Interviewer: The target is the enzyme 2-C-methyl-D-erythritol 2,4-cyclodiphosphate synthase, or possibly one domain of it: MYRIGTGQDSHRFSKDKEKKLVLGGIEFDWFGLEAKSDGDAVIHALCNAMSSAIGGPSISRYADAMREQGIIDSKEYLKKVNEAVSERGYGVLNISISIEAKEPQIEPKVDEMKTKLSELLDVDPKEIGITATSGEGLTSVGNGDGIQVHCSVMLKKK

The starting design is a 92-residue minibinder: LKERIEELKKQLKEKEKELEKVKDENGVRKVKHAVDRLMNRPEDPDILEMAIDQSEKLIKKNPNDPVAVETAQEIIKLSQELHDAEIEYLNQ

Predicted starting complex, target first:
Amino acid sequence: MYRIGTGQDSHRFSKDKEKKLVLGGIEFDWFGLEAKSDGDAVIHALCNAMSSAIGGPSISRYADAMREQGIIDSKEYLKKVNEAVSERGYGVLNISISIEAKEPQIEPKVDEMKTKLSELLDVDPKEIGITATSGEGLTSVGNGDGIQVHCSVMLKKK
Amino acid sequence: LKERIEELKKQLKEKEKELEKVKDENGVRKVKHAVDRLMNRPEDPDILEMAIDQSEKLIKKNPNDPVAVETAQEIIKLSQELHDAEIEYLNQ
């Protein structure tokens, strides 16, 4: 009846000074993450969690083919993974997202991210939890080298 | 030379602290982020470019703030010197 999935993603900040940070489908006025896509580590971790919950592959299996077709918007990867979840007869029940980032501050954009993810997945924003921590300088991420995201998701049989 | 590199890092930290007087909080945070990355990897020319670019942007956004202009200009100079000193050290 229920399935649990967990997923992780991490990226270094890009050396491309023109790339902007996108997390949870929301643009931040900050340095972007190094990736072949838009680098949305929140959506990537969420995709991994959702795919894991149905016994599916890592996001790269979905994204590499789409990227070869010129699709770099991670929201499109999320739509594809959600289609796979729906084809297995499941829907997203709730989402828990944990972000480690020394910079930028995440909290000012949390409500926007919840709203965007709610729209993409047709899930009440109250079912989407987002927390953040600086990492206390304990890791490369905590020292500002990049951003890491962990995500847990509960699926429910339709 | 190693001693010079450490002195340049110390001076950069002092300039980061002086930037805290500047009202453009987001611009200051970006400069500090880029300079901190440079101090961890002084040999990387792309990270140097990011530190210089952010410092130049801070000046452009705050042209009438003498602390922003003077401090960011000093950061540009020190960032280049740190990079050059690290490259020289690694080539020994």

What site does it cover?

Designer: Mostly loops, where the target's aromatic F13, W30 and F31 lie among its charged K15, K17, K20, D29, E103 and D145. The binder meets them with its second and third helices. Every structure and binding effect here comes from computation, not measurement.

Interviewer: Starting with the binder's second helix, what does H33→Y do to the strength of the complex?

Designer: It is predicted to weaken it, so H33 stays. The histidine rests against the target's F13, W30, F31 and G144. Tyrosine keeps those contacts, reaches target E103 and hydrogen-bonds to the G144 backbone, but binder M50 loses touch with target F31. The larger ring may disturb the packing around it.

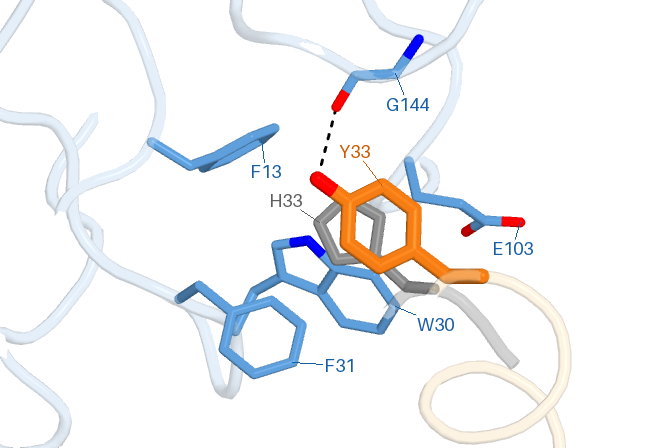
H33→Y, with the old side chain gray, the new one orange, and target F13, W30, F31, E103 and G144 blue. Each close-up shows one of several predicted models, with close polar atoms joined by dashes; some don't hold up in repeat predictions, and the text doesn't count them.

Interviewer: What does R41→H do to affinity for the target?

Designer: It raises predicted affinity, and this variant becomes the running best. R41, in a binder loop, sits close to the target's R12, positive against positive. Histidine makes no lasting contact here, so the gain plausibly comes from relieving repulsion. Binder R37 also gains a hydrogen bond to the backbone of target S14, while binder H33 leaves target G144.

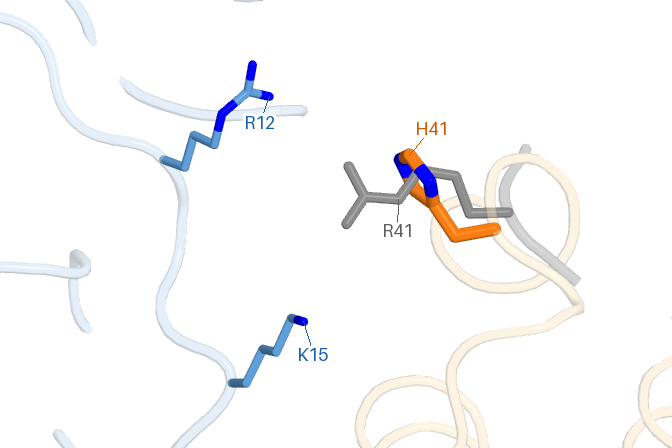
R41→H, shown with target R12 and K15.

Interviewer: With D53→Q, does the binder become less sticky toward the target?

Designer: Yes, less sticky in the prediction. D53, on the binder's third helix, lies against target K17 and forms a salt bridge with it. Glutamine still touches the lysine but has no charge to pair with it, and nothing in this variant appears to make up the loss.

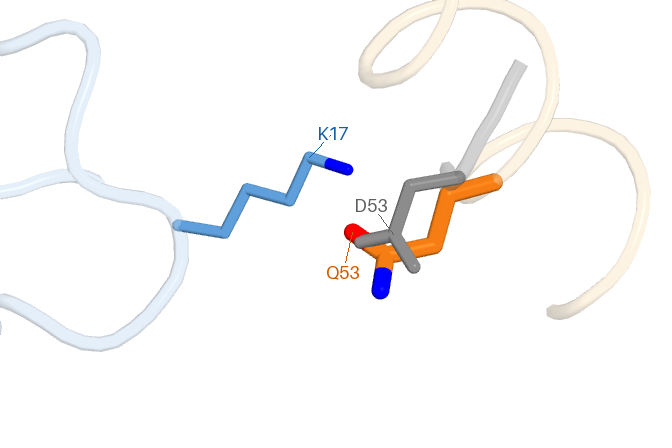
D53→Q, shown with target K17.

Interviewer: Does K30→M give the target a stronger partner than the running best?

Designer: Yes, a stronger predicted partner, and M30 is carried forward with H41. The binder's K30, on the second helix, forms a salt bridge with target D29 while lying across target W30 and F31. Methionine gives up D29 and keeps both rings, which probably suit a flexible, nonpolar side chain better. Binder N26 gains a hydrogen bond to the D29 backbone, though binder E49 loses its salt bridge to target K17.

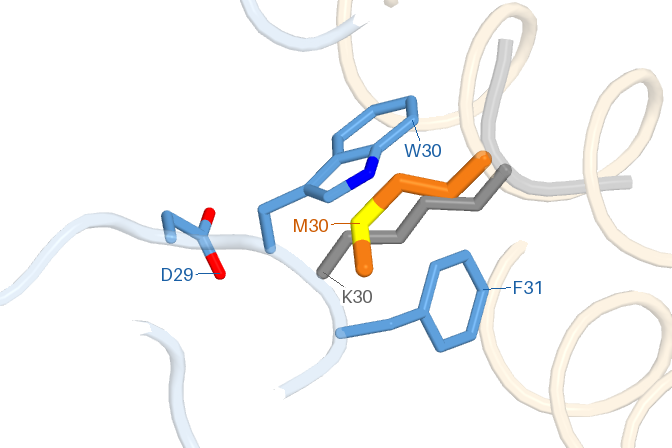
K30→M, shown with target D29, W30 and F31.

Interviewer: Give me a call on H33→M + E49→W: keep, cut, or indifferent?

Designer: Cut; predicted binding worsens sharply. Methionine touches the same three target aromatics as histidine, plus target G144, but lacks the ring and its polar nitrogens. On the third helix, E49 rests against target K17, whereas tryptophan only grazes it. Either substitution, or both, could be responsible.

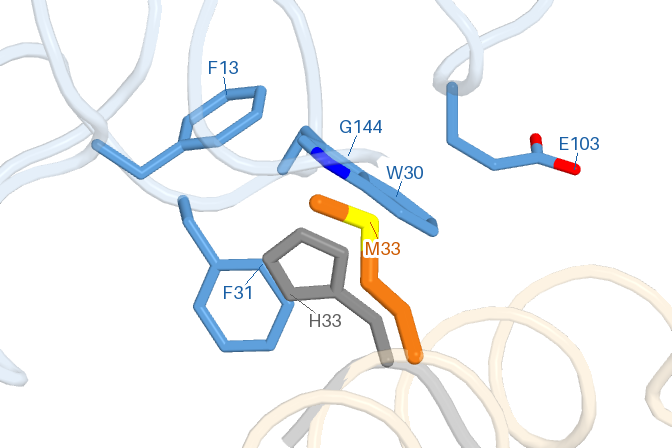
H33→M, shown with target F13, W30, F31, E103 and G144.

Interviewer: Would the binder bind better or worse after A34→M?

Designer: Worse, by the prediction. Alanine, on the second helix, scarcely reaches target F31, and methionine makes fuller contact. Salt bridges to target K15 and K102 appear too, but binder R37 loses its hydrogen bonds to the backbone of target F13 and S14. The added bulk may shift how the helix sits.

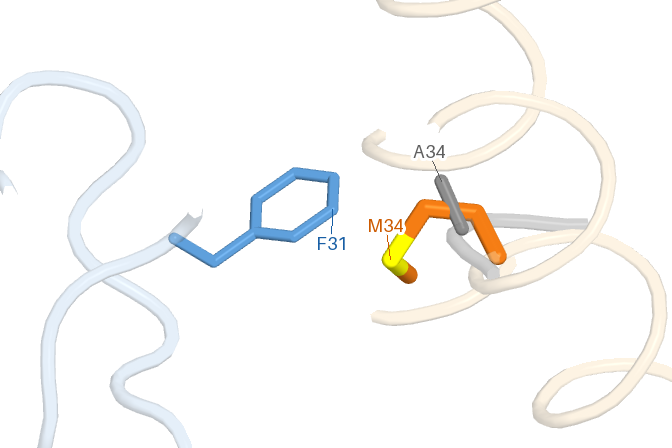
A34→M, shown with target F31.

Interviewer: What does M50→W + D53→K do to the strength of the complex?

Designer: It greatly weakens the modelled complex. M50, on the binder's third helix, spans target K15, K17 and F31, and tryptophan trades K15 for target F13. Lysine at 53 replaces a salt bridge with a positive charge beside target K17. Repulsion and crowding are both plausible, but this variant cannot separate them.

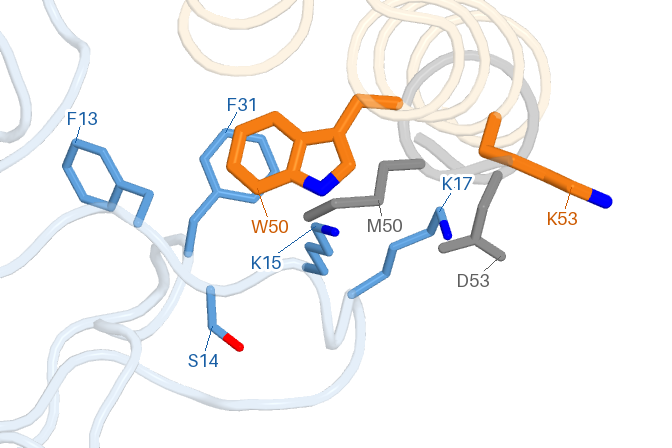
M50→W + D53→K, shown with target F13, S14, K15, K17 and F31.

Interviewer: What does D53→H + Q54→A do to affinity?

Designer: It raises computed affinity, so both join H41 and M30 in the running best. Histidine stays against target K17 without the salt bridge, and alanine touches target F31 as glutamine does. Binder N26 and H33 gain contacts with target W30, a hydrogen bond in H33's case, while binder R37 lets go of target F13 and S14. A small nonpolar residue may let F31 settle more snugly, outweighing the lost charge pair, but neither substitution can take the credit alone.

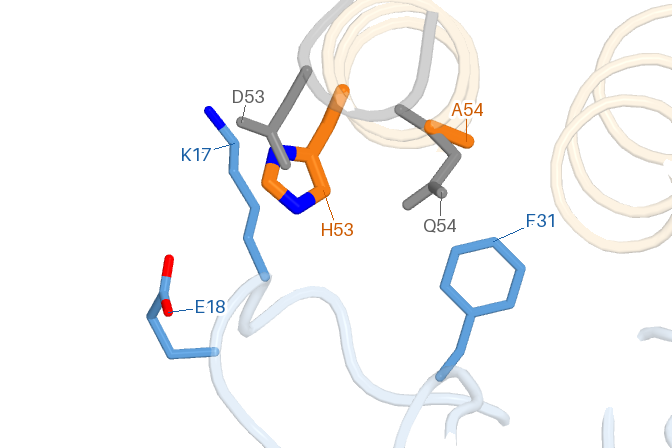
D53→H + Q54→A, shown with target K17, E18 and F31.

Interviewer: With M30→V, does the binder become less sticky?

Designer: Yes, it is predicted to be far less sticky. Valine still touches target W30 and F31, but binder A34 loses F31, and binder R37 shifts from target G144 and D145 toward S14 and F31. A short, branched side chain probably cannot cover the rings as methionine does.

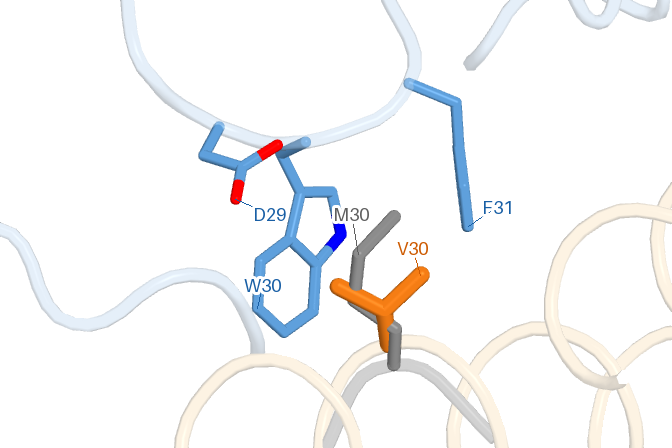
M30→V, shown with target D29, W30 and F31.

Interviewer: Does M30→H give the target a stronger partner than the running best?

Designer: No, a much weaker one, as modelled. Histidine keeps both target rings and adds a hydrogen bond to the backbone of target D29. However, binder N26 loses its own bond to that backbone, and binder H33 loses its bond to target W30. A rigid, polar ring seems to fit here at its neighbours' expense.

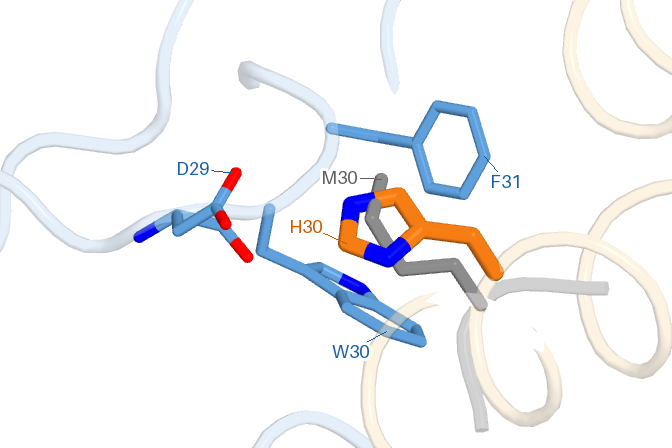
M30→H, shown with target D29, W30 and F31.

Interviewer: Your call on H53→Y: keep, cut, or indifferent?

Designer: Indifferent; predicted binding is about flat, and H53 stays. Either ring lies against target K17. Binder N26 loses a hydrogen bond to target D29 and binder M50 loses contact with K17, at no evident net cost. The position seems to tolerate a larger ring.

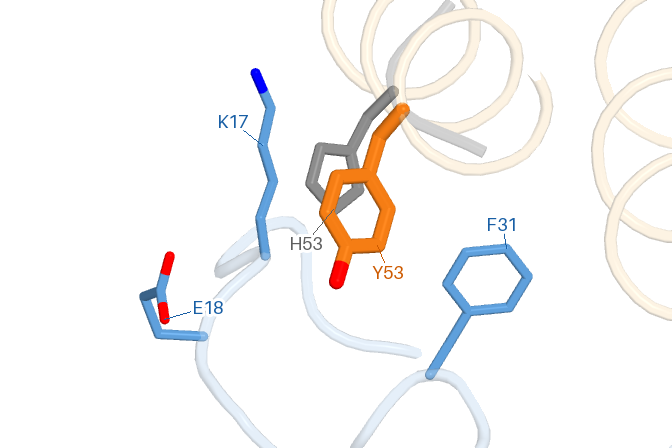
H53→Y, shown with target K17, E18 and F31.

Interviewer: Would the binder bind better or worse after H33→R + E49→K?

Designer: It is expected to bind worse. Arginine gains a salt bridge with target D145, but gives up histidine's hydrogen bond to target W30 and its contacts with target F13 and E103. Lysine at 49 hardly meets target K17, with which glutamate forms a salt bridge in the running best. The new charge pair apparently does not repay the combined losses.

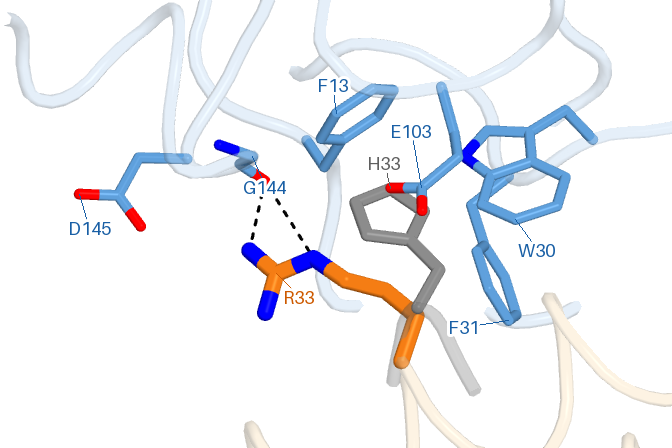
H33→R, shown with target F13, W30, F31, E103, G144 and D145.

Interviewer: What does A34→K do to the strength of the complex?

Designer: It weakens it, according to the prediction. Both alanine and lysine touch target F31, but with lysine, binder H33 loses that ring and binder K57 loses its salt bridge to target D29. As with methionine here, a long side chain seems to displace useful contacts.

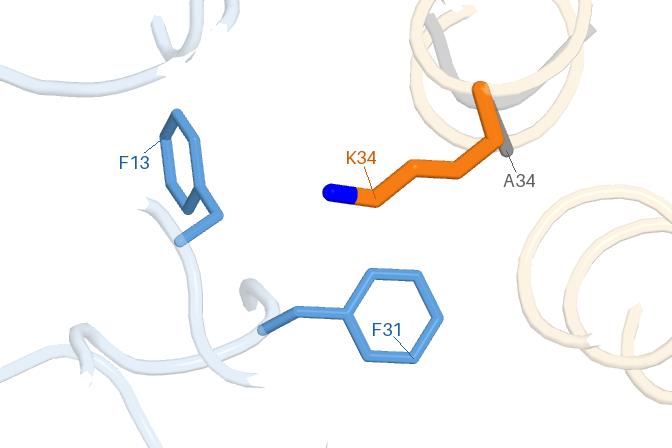
A34→K, shown with target F13 and F31.

Interviewer: What does A54→L do to affinity?

Designer: It reduces predicted affinity greatly. Leucine touches target F31 just as alanine does, yet binder N26 comes off target W30, and binder H33 loses both target F13 and its hydrogen bond to W30. Those W30 contacts are also missing with glutamine at 54, which suggests that the fit depends on a small side chain.

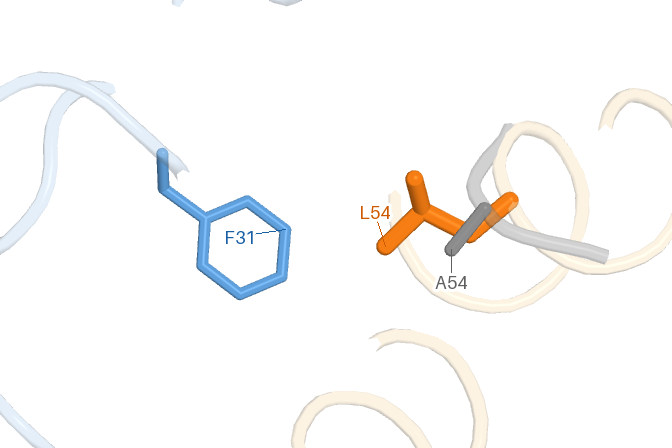
A54→L, shown with target F31.

Interviewer: With M30→I, does the binder become less sticky?

Designer: Yes, much less sticky, as computed. Isoleucine keeps target W30 and F31 and adds target D29, but binder H33 loses F31, and binder R37 no longer rests on target G144 and D145. Being nonpolar is apparently not enough. Like valine, isoleucine branches next to the backbone, which may suit both the helix and these rings poorly.

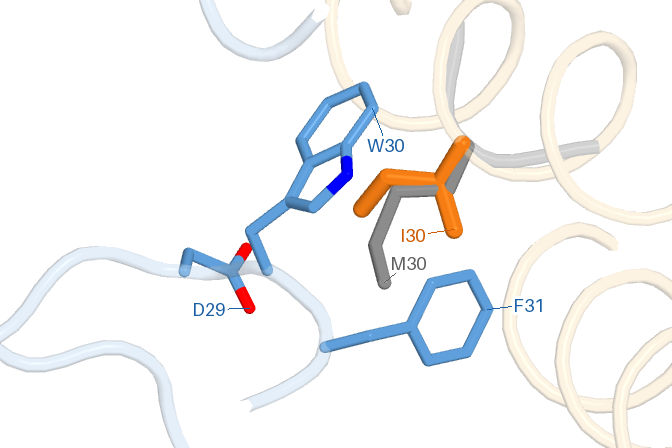
M30→I, shown with target D29, W30 and F31.

Interviewer: Does M30→P + R37→Q give the target a stronger partner?

Designer: No, a far weaker one in the prediction. Proline still meets target W30 and F31, but it tends to distort helices, and binder N26 loses its hold on target D29 and W30. Further along the second helix, glutamine only brushes target N143, G144 and D145, without arginine's salt bridge to D145. Both changes could hurt, in unknown shares.

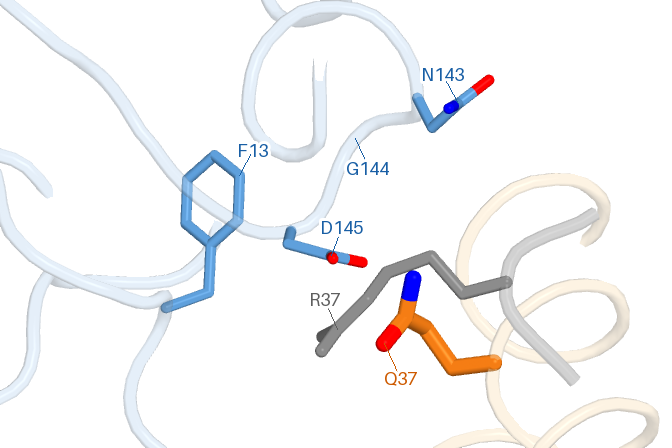
R37→Q, shown with target F13, N143, G144 and D145.

Interviewer: Would the binder bind better or worse after M30→K?

Designer: Worse, as modelled. Restoring lysine keeps both target rings and recovers the salt bridge to target D29, but target W30 loses its contact with binder N26 and its hydrogen bond with binder H33. Again, nonpolar packing seems worth more here than the charge pair.

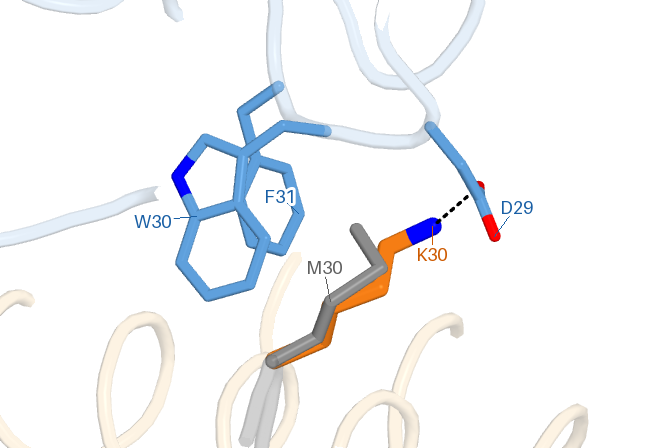
M30→K, shown with target D29, W30 and F31.

Interviewer: Which design is best overall?

Designer: The one carrying K30→M + R41→H + D53→H + Q54→A. It is predicted to bind far better than the start, with a confidently modelled interface: LKERIEELKKQLKEKEKELEKVKDENGVRMVKHAVDRLMNHPEDPDILEMAIHASEKLIKKNPNDPVAVETAQEIIKLSQELHDAEIEYLNQ

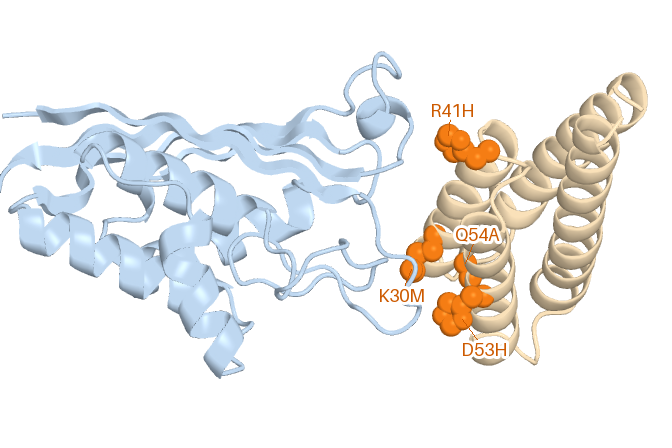
The final complex, with the target pale blue, the binder pale orange, and side chains that differ from the start as orange spheres.

Interviewer: So what does this target want from a binder?

Designer: The predictions favor a close fit around the target's F13, W30 and F31. On the binder, that means flexible, unbranched methionine at 30, histidine at 33 to pack and hydrogen-bond, and small alanines at 34 and 54, with M50 alongside. Position 53 accepts histidine or tyrosine against target K17.

Around that core, the favored design pairs binder N26, K57 and K61 with target D29, binder R29 with target E103, binder R37 and H41 with target D145, and binder E49 with target K17, though most of these pairings are not probed singly.

The predictions disfavor valine, isoleucine, histidine or lysine at binder position 30, tyrosine at 33, bulk at 34 or 54, and arginine near target R12. Proline at 30 and positive charges facing target K17 also look unfavorable, but only paired substitutions speak to those. An added contact often fails to help when it unsettles the packing around the target's rings.